Client: The target is the Arm DNA-binding domain-containing protein from Moraxella: MIEVKTDKQIIALKADQKEYHAKVHGKPRLSIRVRATKKGETKEWVYRYTKNGHTHKEFLGNYPTVSMAMAFDKWQELNELISKDIDPKTHYAKQAKEKERQKKINSALSVWRGQKHSRGAKKTR

The starting minibinder is: SLSAAVRARYRRLERVIAEYSFESEAVRRAKPLEEMSTSDLLDFLDDLHEAVYAAGGNYEILDAIDDVRDAIDADLQ

Predicted starting complex, target first:
């Protein structure tokens, strides 16, 4: 199993015909998935855990956009959820649905307010 | 032609995209699944994956993308 500890080691990872995972030293359940794409390659932070006999993956973003420090923060957050017997998949799905509901509300309010401000602005300008 | 398993996972992906009203050039340009080759589908999934990360990385959409990839990989074995 390939293992990485430093940015230099992550940068040195190269895509292969088949995707592969490199373990992150000292960070159980955290790995980097290296995959070839038509545009080049991706190095993706993946957190793997088992719940009720099923293996689940959480995708934390691509290196280097998500730095090691950022990935370690997300890793710690996921570990805390697991320790509290909270399923990360369900937890983040609830957050994503609530965030999307709020976006739809805010978008509708912004259009409404923008129309009022635009008309008012014309009259006071 | 794409297997029943791949088509089922893709329909789930479509439902998740719709639930979050996710929009991107990849989604807008996607041709019907019935017209996609395996290569077309893999290209679409790569483009969609990138777009989802750029938009904040919605975990449920990313999971659905990976499920489609897993079904494709299973068919190729």
């Amino acid at each position: 199993m390939i293992e990485v500890k430093t940015d230099k080691q992550i940068i040195a990872l190269k895509a292969d015909q088949k995707e592969y995972h490199a373990k992150v030293h000292g960070k159980p359940r955290l790995s980097i998935r290296v995959r070839a794409t038509k545009k080049g390659e991706t190095k993706e932070w993946v957190y793997r855990y088992t719940k009720n006999g099923h293996t689940h993956k959480e995708f934390l973003g691509n290196y280097p956009t998500v730095s090691m420090a950022m990935a370690f923060d997300k890793w710690q957050e996921l570990n805390e959820l697991i320790s509290k017997d909270i399923d990360p998949k369900t937890h983040y799905a609830k957050q994503a649905k609530e965030k999307e509901r709020q976006k739809k509300i805010n978008s509708a309010l912004s259009v409404w307010r923008g129309q009022k401000h635009s008309r008012g602005a014309k009259k006071t300008r | 032609s794409l297997s029943a398993a791949v088509r089922a996972r893709y329909r789930r992906l479509e439902r998740v995209i719709a639930e979050y009203s996710f929009e991107s050039e990849a989604v807008r340009r996607a041709k019907p699944l019935e017209e996609m080759s395996t290569s077309d589908l893999l290209d679409f999934l790569d483009d969609l994956h990138e777009a989802v990360y750029a938009a904040g990385g919605n975990y449920e959409i990313l999971d659905a993308i990976d499920d489609v990839r897993d079904a494709i990989d299973a068919d190729l074995q």

Consultant: All structures and binding outcomes here are predictions from modeled complexes, not measurements.

Client: The first round is D46L, in the binder's third helix, where the aspartate just grazes target R35 and T37. What happens?

Consultant: It is predicted to bind worse, with no reliable placement on the target. Even a loosely engaged acid may suit this basic patch better than a hydrophobic leucine. The starting design remains the baseline.

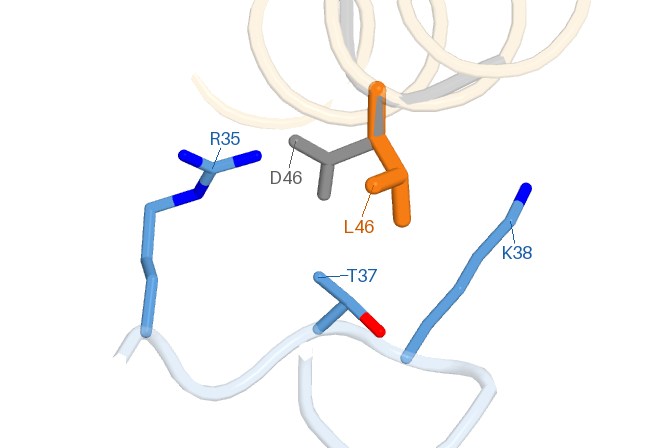
D46L is overlaid on the earlier pose near target R35, T37 and K38, with the old side chain gray, the new one orange and target residues blue. Only one of the repeated predictions is pictured each time, with dashes for its possible hydrogen bonds; some don't hold up in repeat predictions, and the text doesn't count them.

Client: Binder R69, in helix four, sits near the like charges of target R33 and R35. What about R69L?

Consultant: The mutation is predicted to diminish binding, and the docking becomes uncertain. Charge repulsion alone does not explain that; the site may prefer a long, polar side chain.

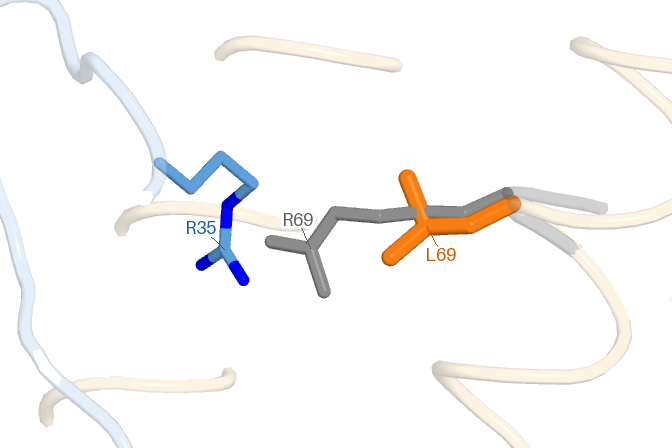
R69L is overlaid on the earlier pose beside target R35.

Client: Next is E19K/E60R. Binder E19, in helix one, forms a salt bridge with target K97, while E60, in helix four, brushes target A93 and K97.

Consultant: The pair is less likely to bind, by the model, and finds no convincing pose. Two new positive charges near a lysine could be repulsive, but their effects cannot be separated here.

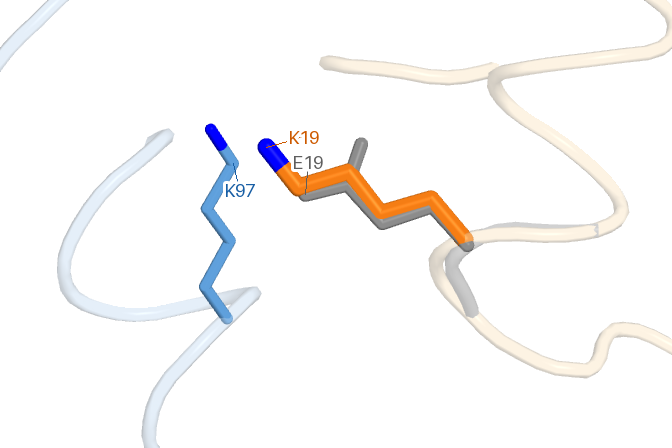
E19K is overlaid on the earlier pose beside target K97.

Client: Binder H49, in helix three, hydrogen-bonds to target E44. How does H49D fare?

Consultant: It is predicted to bind worse, leaving its placement unclear. Aspartate probably puts an unwelcome negative charge near that glutamate.

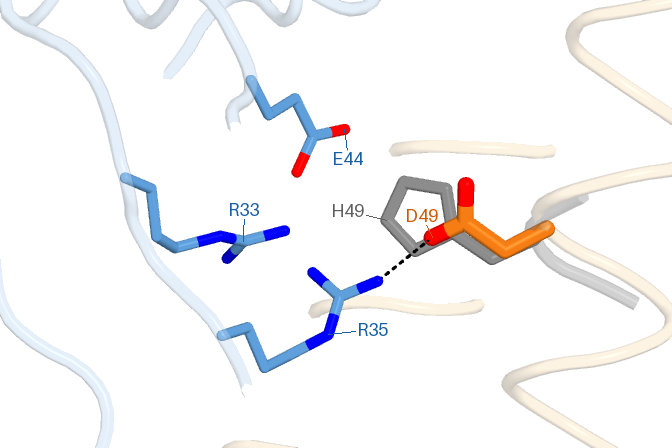
H49D is shown with target R33, R35 and E44.

Client: And E50N? That helix-three glutamate forms a salt bridge with target K39.

Consultant: Predicted binding diminishes, and no dependable complex emerges. Asparagine is shorter and neutral, so it likely cannot replace the pairing with that loop lysine.

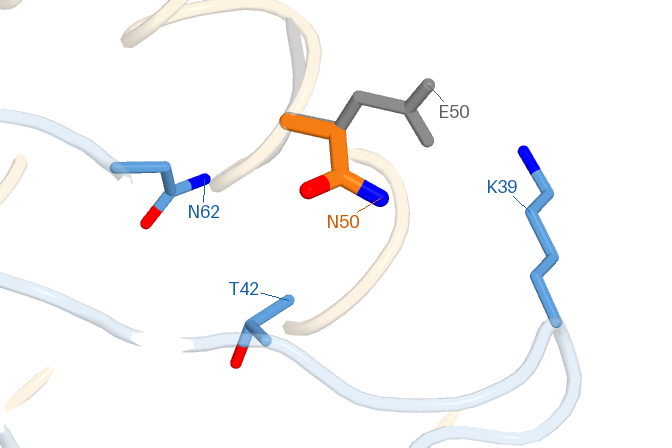
E50N is overlaid on the earlier pose near target K39, T42 and N62.

Client: Binder Y53, further along helix three, hydrogen-bonds to target E44 and rests against E44, G61 and N62. What does Y53R do?

Consultant: By the model, it is less likely to bind, and its position is unresolved. Arginine could pair with glutamate in principle, but the flat ring probably fits better over the glycine.

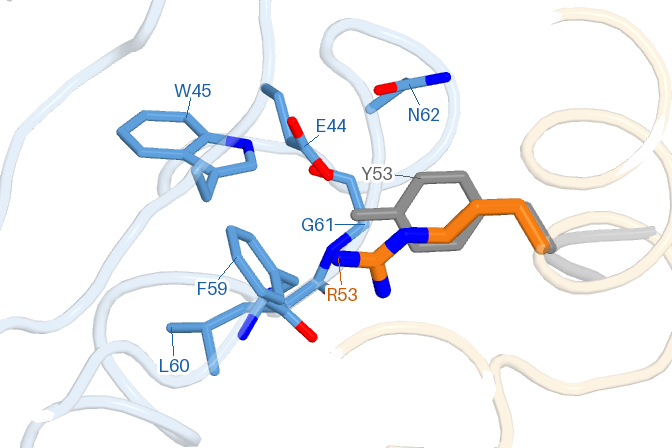
Y53R is overlaid on the earlier pose near target E44, W45 and F59 through N62.

Client: What about H49Q, replacing the histidine that hydrogen-bonds to target E44?

Consultant: That is predicted to boost binding, and it becomes the baseline. Glutamine only lightly touches target R33, R35 and E44, so the contacts offer little explanation. A flexible, neutral amide may sit among these mixed charges more comfortably than histidine or aspartate.

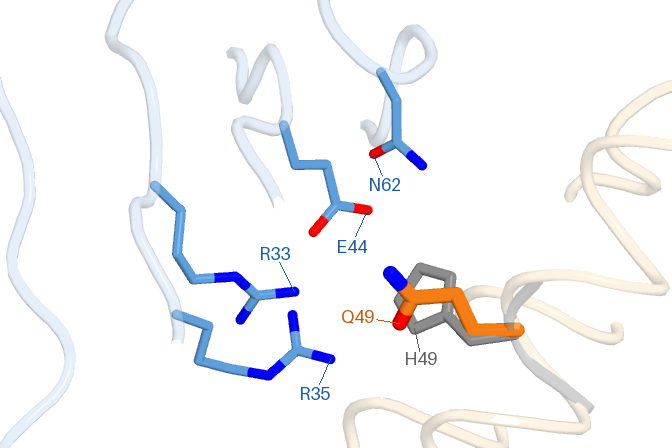
H49Q is shown with target R33, R35, E44 and N62.

Client: In this baseline, binder E60 lies against target A93. What does E60R do alone?

Consultant: Predicted binding is essentially unchanged, so the baseline stays. Arginine makes no lasting target contact, suggesting that touching A93 matters little. It also casts suspicion on E19K in the earlier pair, though the background differs.

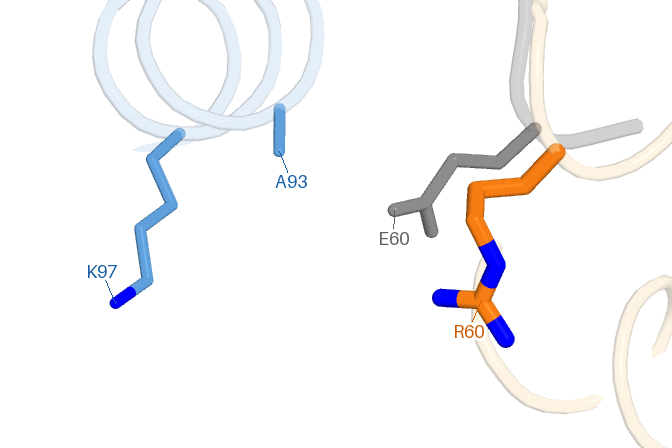
E60R is shown with target A93 and K97.

Client: Now D47N, in helix three. Binder D47 paired with target K38 at the start but has no persistent contact in the baseline.

Consultant: The variant is predicted to bind worse. Asparagine makes no persistent contact either, so direct interactions cannot explain it. Weaker long-range attraction to the basic target is one possibility.

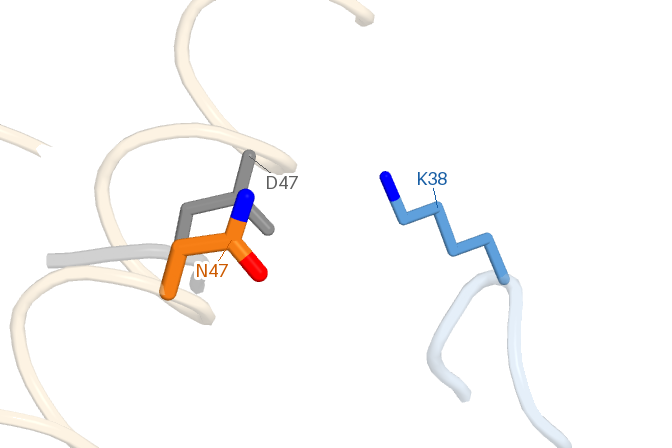
D47N is shown with target K38.

Client: What if E60D shortens the binder side chain resting on target A93?

Consultant: The model makes it less likely to bind. Aspartate only skims target A93 and K97. Since arginine is tolerated without contact, lost packing is a weak explanation; aspartate's poorer helix propensity may contribute.

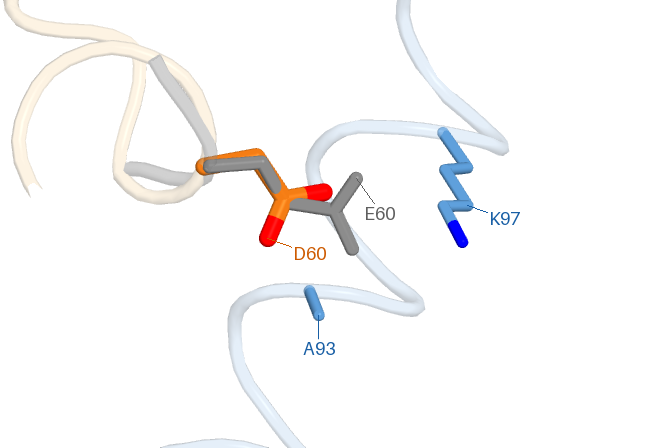
E60D is shown with target A93 and K97.

Client: Binder D66, in helix four, forms salt bridges with target R33 and K57 and leans on target F59. How about D66Q?

Consultant: It is predicted to bind far worse. Glutamine hydrogen-bonds to R33 and still meets F59, but both salt bridges disappear. Binder Y53 also loses its contacts with target E44, and binder L62 leaves target F59. The aspartate appears to anchor the surrounding interface.

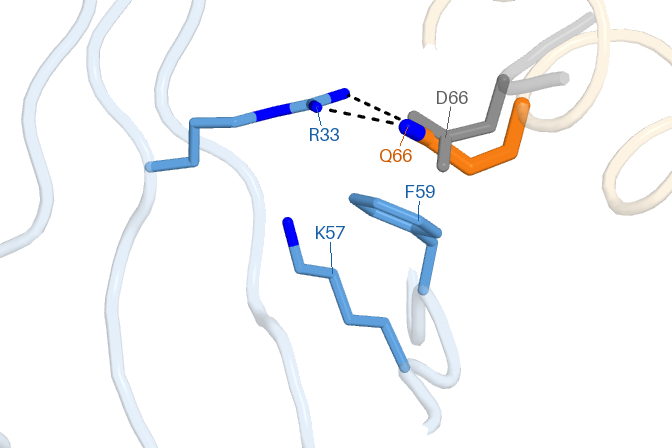
D66Q is shown with target R33, K57 and F59.

Client: Binder Y59, in helix four, nestles against target K89 and Y92. What comes of Y59S?

Consultant: It is predicted to boost binding greatly, and the baseline now carries H49Q/Y59S. Serine hydrogen-bonds to target E58 on a strand. A small polar group may let the helix settle where the bulky ring crowded it.

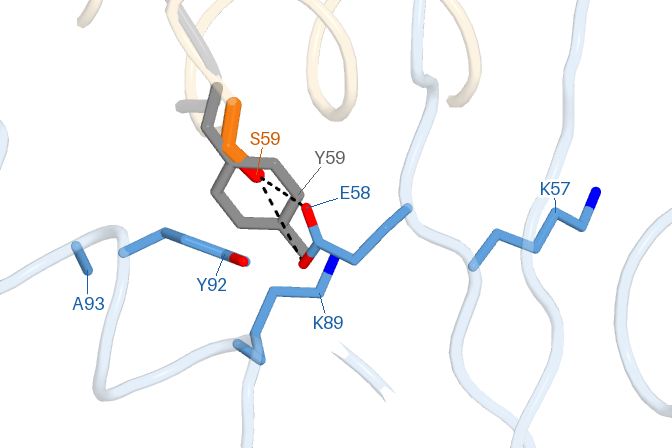
Y59S is shown with target K57, E58, K89, Y92 and A93.

Client: Binder E50 still pairs with target K39. What about E50F?

Consultant: Predicted binding drops sharply. Phenylalanine finds no stable partner and the binder shifts, losing the bond from its S59 to target E58 and the packing of its R69 against target R35. As with asparagine, the missing salt bridge is the likely cause.

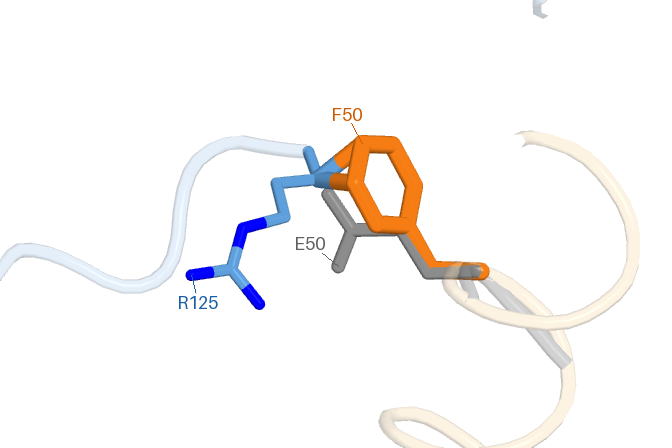
E50F is shown with target R125, with the old binder overlaid on the new pose.

Client: Binder E19 now only brushes target K97, E100 and K104. How does E19V do?

Consultant: It is predicted to bind about equally well and is not carried forward. Valine retains light contact with E100 and K104. The acid seems dispensable here, although adding a positive charge may be another matter.

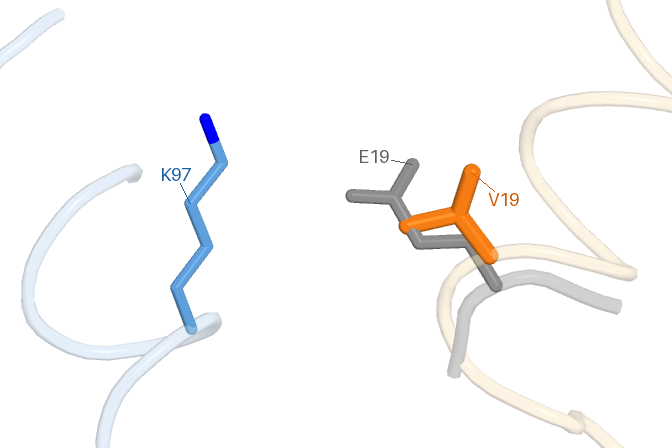
E19V is shown with target K97.

Client: Then E50Q/R69K? Binder E50 bridges to target K39, and binder R69 lies against target R35, with R33 nearby.

Consultant: Together they are predicted to bind much worse, with no trustworthy pose. Losing the E50 charge fits the earlier results, but other replacements at both positions also hurt, so neither mutation can take the blame alone.

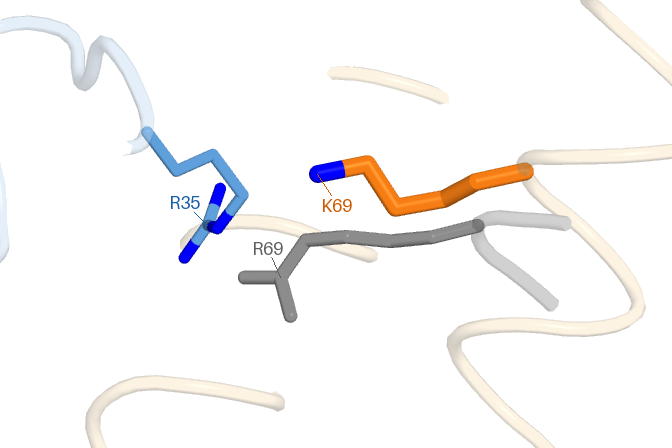
R69K is shown with target R35.

Client: Next is I17L/D63S. Binder I17, in helix one, has no sustained target contact. Binder D63, in helix four, packs and forms a salt bridge with target K89.

Consultant: This pair is more likely to bind, by the model, and joins the baseline. L17 stays clear of the target, S63 hydrogen-bonds to K89, and binder E60 gains a salt bridge with target K97. The helices may settle differently, but neither mutation is tested alone.

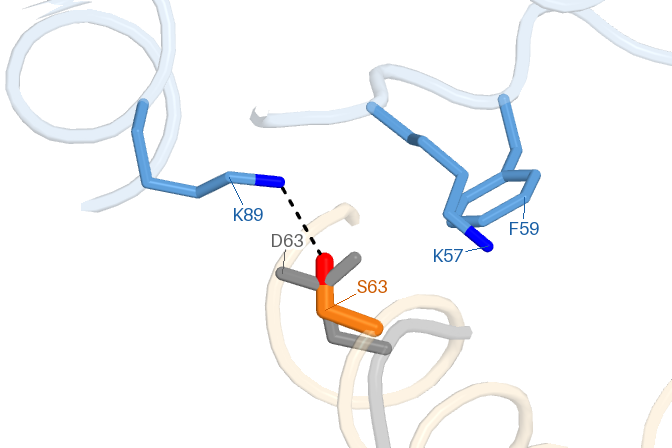
D63S is shown with target K57, F59 and K89.

Client: With binder E60 now resting on target A93 and paired with K97, what does E60D do?

Consultant: The prediction is about level, so the baseline stands. Aspartate just grazes target K89 and A93, the salt bridge goes, and binder Y20 loses contact with target E100. The contacts do not explain this tolerance, and the earlier penalty seems to depend on the background.

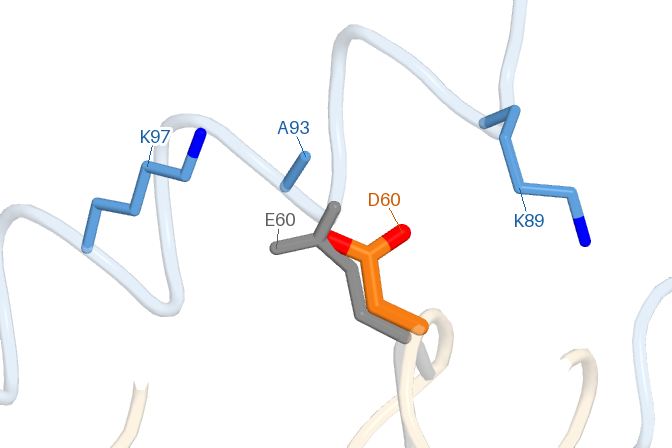
E60D is shown with target K89, A93 and K97.

Client: Which design is best overall?

Consultant: The one carrying I17L/H49Q/Y59S/D63S, which has a confidently modeled interface and is predicted to bind far better than the start: SLSAAVRARYRRLERVLAEYSFESEAVRRAKPLEEMSTSDLLDFLDDLQEAVYAAGGNSEILSAIDDVRDAIDADLQ

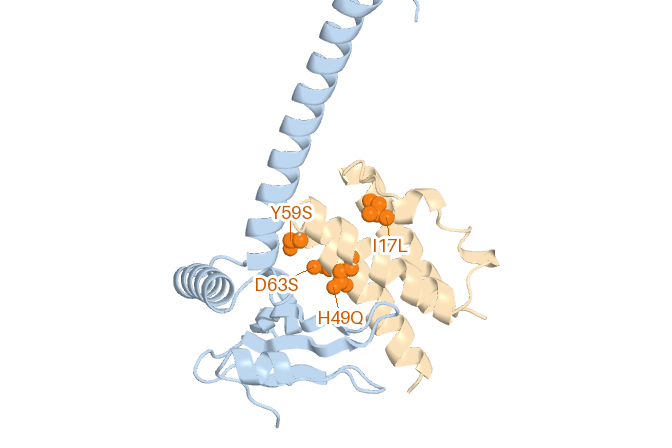
The final complex shows the target in pale blue and the binder in pale orange, with side chains that differ from the start as orange spheres.

Client: So what does this target want from a binder?

Consultant: The predictions favor acids facing its basic residues, above all binder D66 against target R33 and K57, and binder E50 against target K39. They also favor keeping binder D46, which ends up paired with target R35, and D47. Binder D43 and D70 pair with target K38 and K57, though neither is tested.

Around target E44, they favor a neutral amide at binder position 49 and tyrosine at 53. A small polar residue suits 59, beside target E58, and serine at 63 works at least alongside L17. Binder Y20 and L62 supply untested packing against the target's helix and its F59, respectively, while binder positions 19 and 60 allow some variation.

The predictions argue against neutralizing the anchoring acids, placing an acid at 49, restoring the bulky tyrosine at 59, making both 19 and 60 positive, or swapping R69 for leucine merely because like charges are nearby.